User: The target is a phage tail protein, possibly just one domain of it: MSWTQDDVKRLKVAIASGQLSVRHGDRQVTYQSVEAMLTALDRMESELAAAAPARKPATRRYRFTTLRGF

The starting binder is a nanobody: EVQLQASGGGLVQAGGSLRLSCAASRSTSSFKTNGWYRQAPGKQRELVASIFRYGSKIYPDSVKGRFAISRDNAENTVYLQMNSLKPEDTAVYYCNTGDGSGESFWGQGTQVTVSS

Backbone model:
Amino acid sequence: MSWTQDDVKRLKVAIASGQLSVRHGDRQVTYQSVEAMLTALDRMESELAAAAPARKPATRRYRFTTLRGF
Amino acid sequence: EVQLQASGGGLVQAGGSLRLSCAASRSTSSFKTNGWYRQAPGKQRELVASIFRYGSKIYPDSVKGRFAISRDNAENTVYLQMNSLKPEDTAVYYCNTGDGSGESFWGQGTQVTVSS
């Protein structure tokens, strides 16, 4: 399975917007549930973390403007 | 079998805060994901927050910036900090955990009511 960072990003956006369908590359994938999407995302992130070049992880959240002054 | 107990709900004024707790009967570090969901009357259950094994977190746009999920593996507890609460956050909140096989384990819900 050769997932990309775009696949992870698209899956996160779909989960955040409540959608069950996600475009991965040139195909449309429809998940049975948000739970299935979370399972897939965990797998994708684990695989990419193990194989990816050293880049700043998205989980750092180091941009302090992401909270928009709430 | 994992048993989950959600607690910490209640009645709060708009703009207020609540912290929900979800205690698990087994270590949460062995699960792939932990999540909070909510269901308002007449609506489908929706994801509110999820935390992954390595600390990555997901929030839907409706709560992003207001809610924070965290996990304490030593206490087998997952928390949901809810700030800047709005009347539309009124729902029964459920916690769950997934083991990567497609199976989910759900606790009883806790009622959160936000008055305007």

How does it sit?

Reply: It has no reliably predicted position on the target. All structures and binding effects here come from computation, not experiment. Residues are numbered sequentially along each chain, without an antibody scheme. Each round edits the template, meaning the best binder so far.

User: Suppose G100D is introduced into CDR3. What happens to predicted binding?

Reply: Probably little change. With glycine or negatively charged aspartate, the binder finds no settled pose, so the template stays.

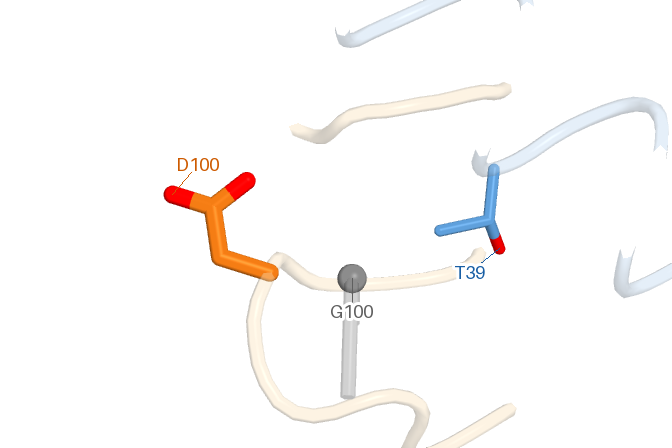
G100D near target Thr39, with the old side chain gray, the new one orange and target residues blue. These views use one predicted model apiece and draw its polar contacts as dashes; the text goes by what most predictions agree on, which may be fewer bonds.

User: Is T33L/Y54T/I58W, across CDR1 and CDR2, likely to strengthen binding?

Reply: No, it probably weakens it. Two side chains grow and one shrinks, but the placement remains uncertain, so no contacts explain the loss. The edits are dropped.

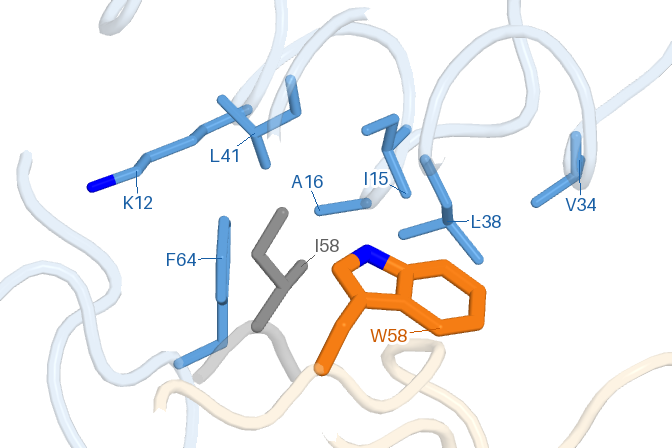
I58W among target residues including Lys12, Ile15 and Ala16.

User: Would K32Y/N96Y raise or lower predicted binding?

Reply: Neither, most likely. New aromatic rings in CDR1 and CDR3 leave the binder without a dependable pose, and the template stands.

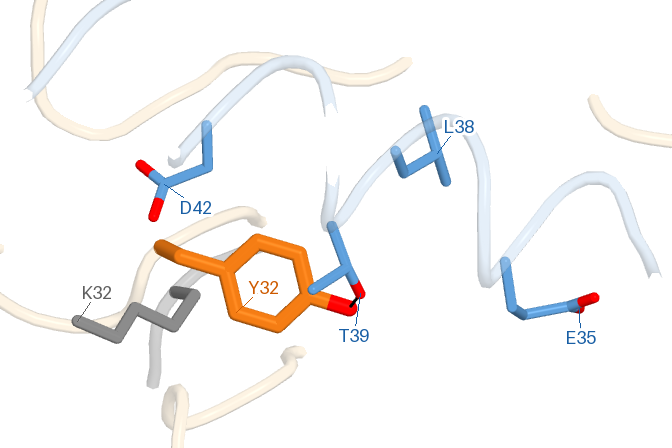
K32Y near target Glu35, Leu38, Thr39 and Asp42.

User: What is the expected outcome of T33S/G98I/G102S?

Reply: Likely improved, and this becomes the template. A confident pose appears along a target helix. In CDR3, Ile98 packs against target Glu35 and Leu38, while Ser102 grazes target Thr39. CDR1's Ser33 brushes target Leu38. Isoleucine plausibly supplies a hydrophobic anchor that glycine lacks, though the three edits share the credit.

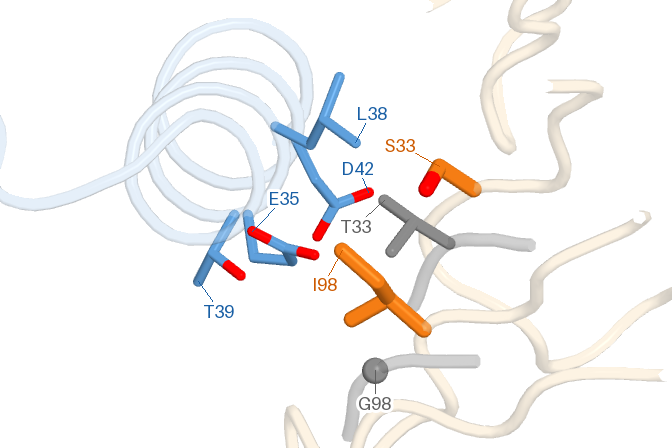
G98I and T33S beside target Glu35, Leu38, Thr39 and Asp42.

User: Is the S50I/F52W/I98Y variant predicted to bind more weakly or more strongly than the template?

Reply: More weakly, most likely, so it is set aside. In the template, binder Ser50, Phe52 and Ile98 all reach target Leu38, and Phe52 also meets target Leu41. Enlarging all three loses the pose, perhaps through crowding, but no single edit can be blamed.

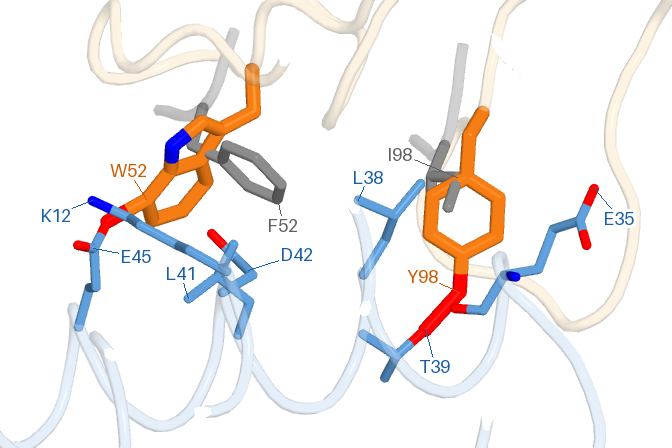
I98Y and F52W near target Glu35, Leu38 and Leu41.

User: Would Y54H/I98Y be worth keeping?

Reply: No, predicted binding declines and the pose is again unresolved. Binder Tyr54 had rested on target Glu45, Ser46 and Ala49. Both this round and the previous one replace Ile98 with tyrosine, which makes that bulky ring a suspect without isolating it.

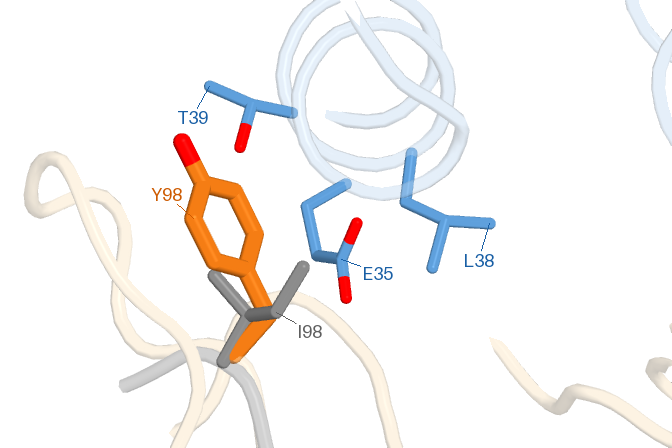
I98Y laid onto the earlier design's pose, beside target Glu35, Leu38 and Thr39.

User: Suppose K32T/Y54E is introduced. What happens?

Reply: Binding would probably weaken, so the template stays. No firm pose survives. Threonine removes the positive binder Lys32 that lies against target Asp42, and glutamate brings negative charge toward target Glu45. Either could be unwelcome on this acidic stretch.

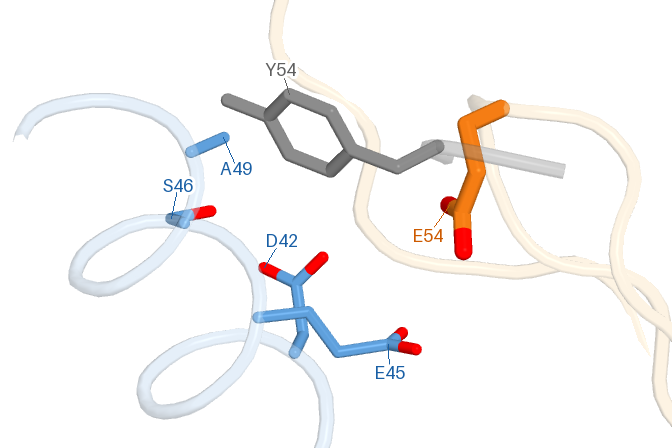
Y54E near target Asp42, Glu45, Ser46 and Ala49.

User: Is K32R alone likely to strengthen binding?

Reply: No, it probably weakens it, and lysine stays. Arginine preserves the charge, yet the pose that sets binder Lys32 against target Asp42 is lost. Its broader tip may fit poorly, though the contacts cannot confirm that.

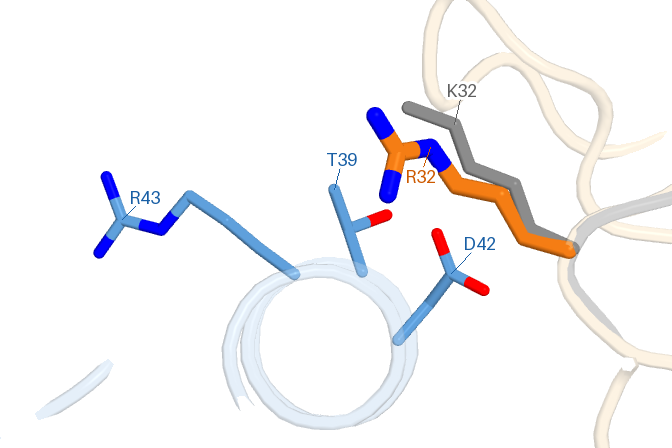
K32R laid onto the earlier design's pose, near target Thr39, Asp42 and Arg43.

User: Would F52L be expected to raise or lower binding?

Reply: Raise it, most likely by a large margin, making a new template. CDR2's Leu52 covers target Leu38 and Leu41 just as phenylalanine did, and binder Ser56 gains a hydrogen bond to target Lys12. The smaller hydrophobic side chain may nest better between the leucines, letting the loop settle.

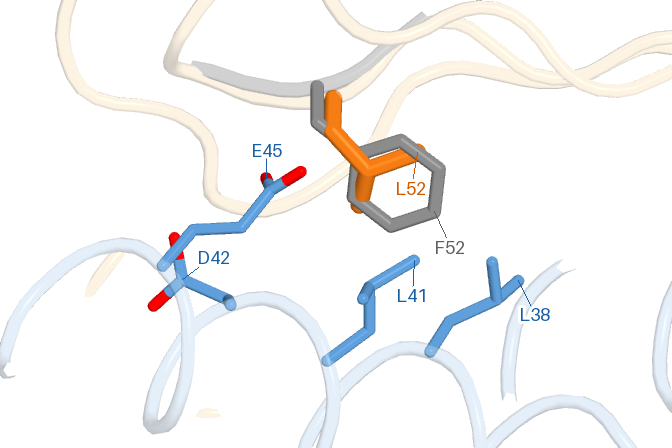
F52L beside target Leu38, Leu41, Asp42 and Glu45.

User: What is the expected outcome of T28I/N34V/Y54A?

Reply: Likely comparable, so it is not carried forward. Binder positions 28 and 34 make no lasting target contact before or after. Ala54 still touches target Glu45 but gives up tyrosine's packing and hydrogen bond with target Ser46. Binder Ser56 loses its bond to target Lys12, while framework Leu47 picks up target Val34. The tyrosine ring appears dispensable.

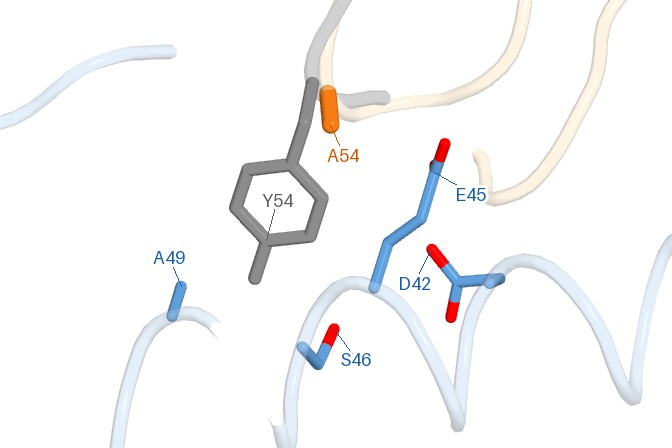
Y54A near target Asp42, Glu45, Ser46 and Ala49.

User: Is the S50I/Y54L variant expected to bind more weakly or more strongly than the template?

Reply: More strongly, most likely, and it becomes the template. Binder Ile50 packs on target Leu38, which serine only grazed, while binder Leu52 lets go of it. Leu54 keeps the contact with target Glu45, and binder Arg53 takes over hydrogen bonding to target Ser46. Framework Leu47 now meets target Ile15. Better hydrophobic cover may explain the gain, although neither edit is tested alone.

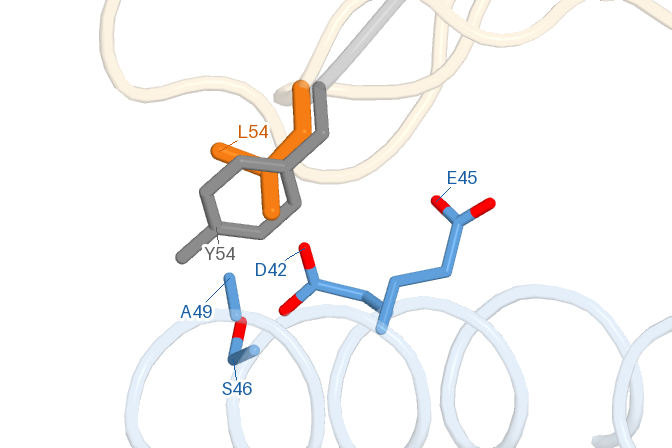
Y54L near target Asp42, Glu45, Ser46 and Ala49.

User: Would R53K/S104R be worth keeping?

Reply: No, predicted binding declines sharply. Binder Arg53 forms a salt bridge with target Asp42 and a hydrogen bond to target Ser46, whereas lysine merely brushes Asp42. CDR3's Arg104 turns a faint touch on target Glu35 into a salt bridge, but binder Lys32 and Ser33 lose their packing. The new bridge apparently cannot repay those losses.

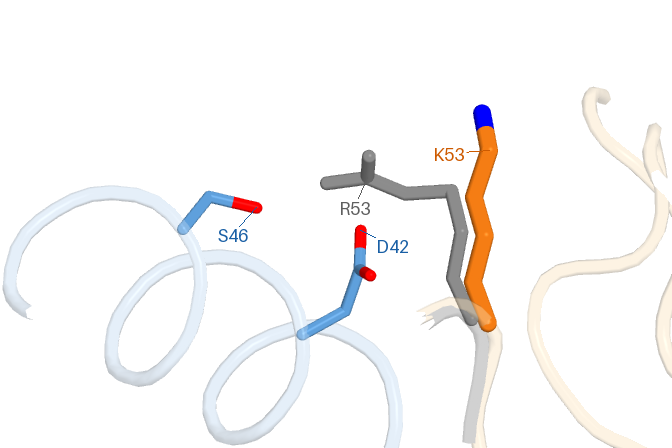
R53K beside target Asp42 and Ser46.

User: Suppose S56M is introduced into CDR2. What happens?

Reply: Binding would probably weaken, so serine stays. Its hydroxyl hydrogen bonds to target Lys12 and Glu45. Methionine touches both, plus target Val8 and Leu41, but loses those bonds. Polar pairing seems to matter more here than extra surface.

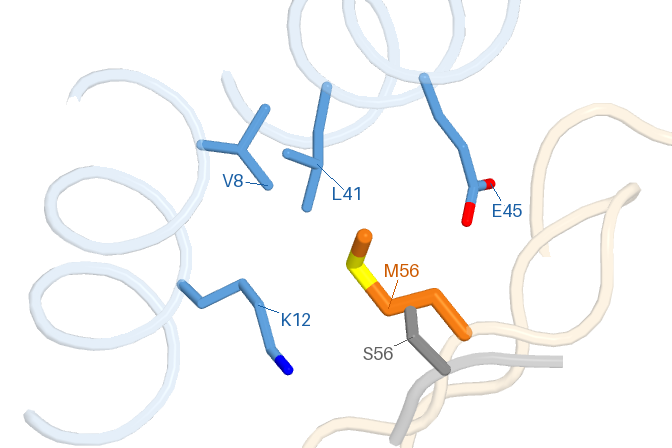
S56M among target Val8, Lys12, Leu41 and Glu45.

User: Is S33N likely to strengthen binding?

Reply: No, it probably weakens it, and it is dropped. Both serine and asparagine pack against target Leu38, so the contacts don't explain the difference. A larger polar group may suit that hydrophobic neighbor less well.

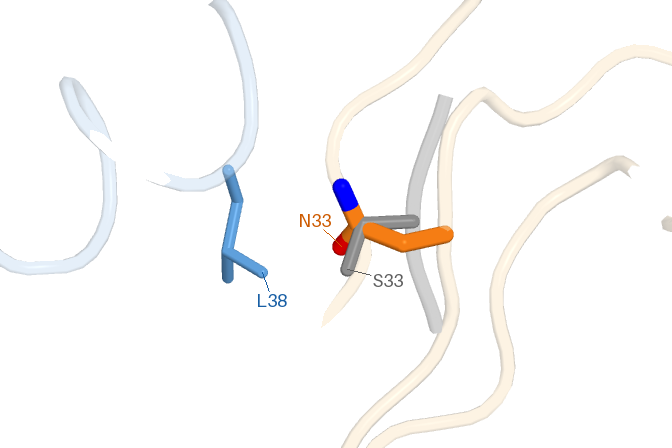
S33N beside target Leu38.

User: Would S33N/S56D/I98M raise or lower predicted binding?

Reply: Lower it greatly, so the template holds. Binder Asp56 forms a salt bridge with target Lys12 but sits near the like-charged target Glu45. Asn33 only skims target Leu38, and binder Leu54 loses target Glu45. Met98 keeps isoleucine's contacts and adds target Thr39. Repulsion may compound asparagine's cost, while methionine's own effect is unclear.

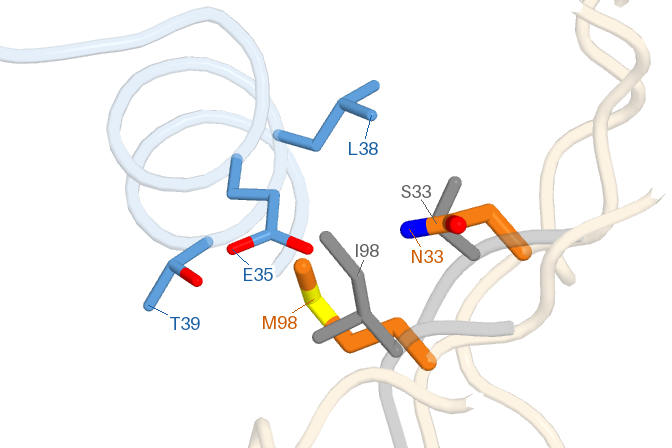
I98M and S33N near target Glu35, Leu38 and Thr39.

User: What is the expected outcome of L52R?

Reply: Likely severely impaired, so leucine stays. Arg52 still packs on target Leu41 and forms salt bridges with target Asp42 and Glu45, but approaches the positive target Lys12. Binder Arg53 loses its own bridge to Asp42, and binder Lys32 and Ser33 lose their packing. New hydrogen bonds to target Thr39 and Glu35 do not compensate. The added charge seems to disrupt a better arrangement.

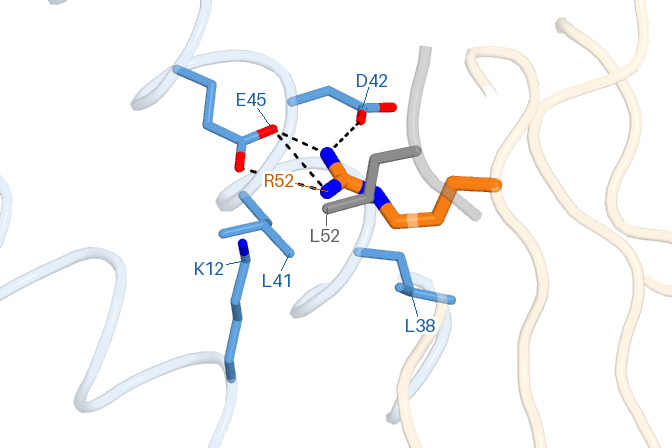
L52R among target Lys12, Leu38, Leu41, Asp42 and Glu45.

User: Which design comes out best, and what does this target want?

Reply: The best carries T33S/S50I/F52L/Y54L/G98I/G102S, with a confident interface and far better predicted binding than the start: EVQLQASGGGLVQAGGSLRLSCAASRSTSSFKSNGWYRQAPGKQRELVAIILRLGSKIYPDSVKGRFAISRDNAENTVYLQMNSLKPEDTAVYYCNTIDGSSESFWGQGTQVTVSS

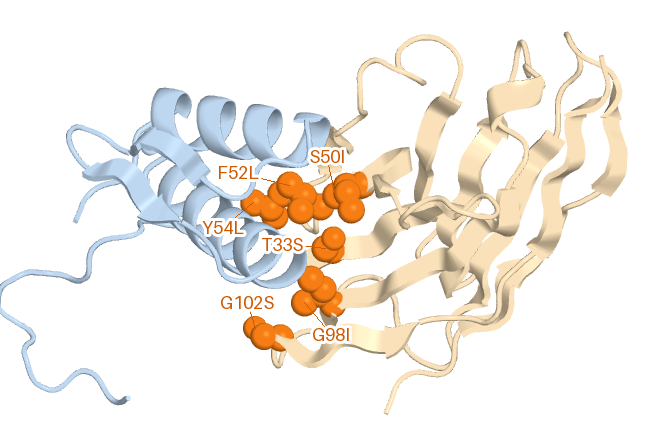
The final complex, target pale blue and binder pale orange, with side chains that differ from the start as orange spheres.

The predictions favor medium-sized aliphatic side chains against the target's helices. Binder Ile50 and Ile98 cover target Leu38, and binder Leu52, the clearest single gain, covers target Leu41. Binder Leu47 and Ile58 extend the packing to target Ile15. Position 54, against target Glu45, appears more tolerant, accepting leucine, tyrosine or alanine.

Around that core, they favor specific polar residues on the binder: Arg53 for target Asp42 and Ser46, Lys32 beside target Asp42, a neutral Ser56 between target Lys12 and Glu45, and a small Ser33 next to target Leu38.

They disfavor aromatic bulk or positive charge at binder position 52 and arginine at 32. Less certainly, they also disfavor tyrosine at 98, lysine at 53 and acidic side chains near target Glu45. Extra contacts or salt bridges are not expected to help when they cost the interactions already in place.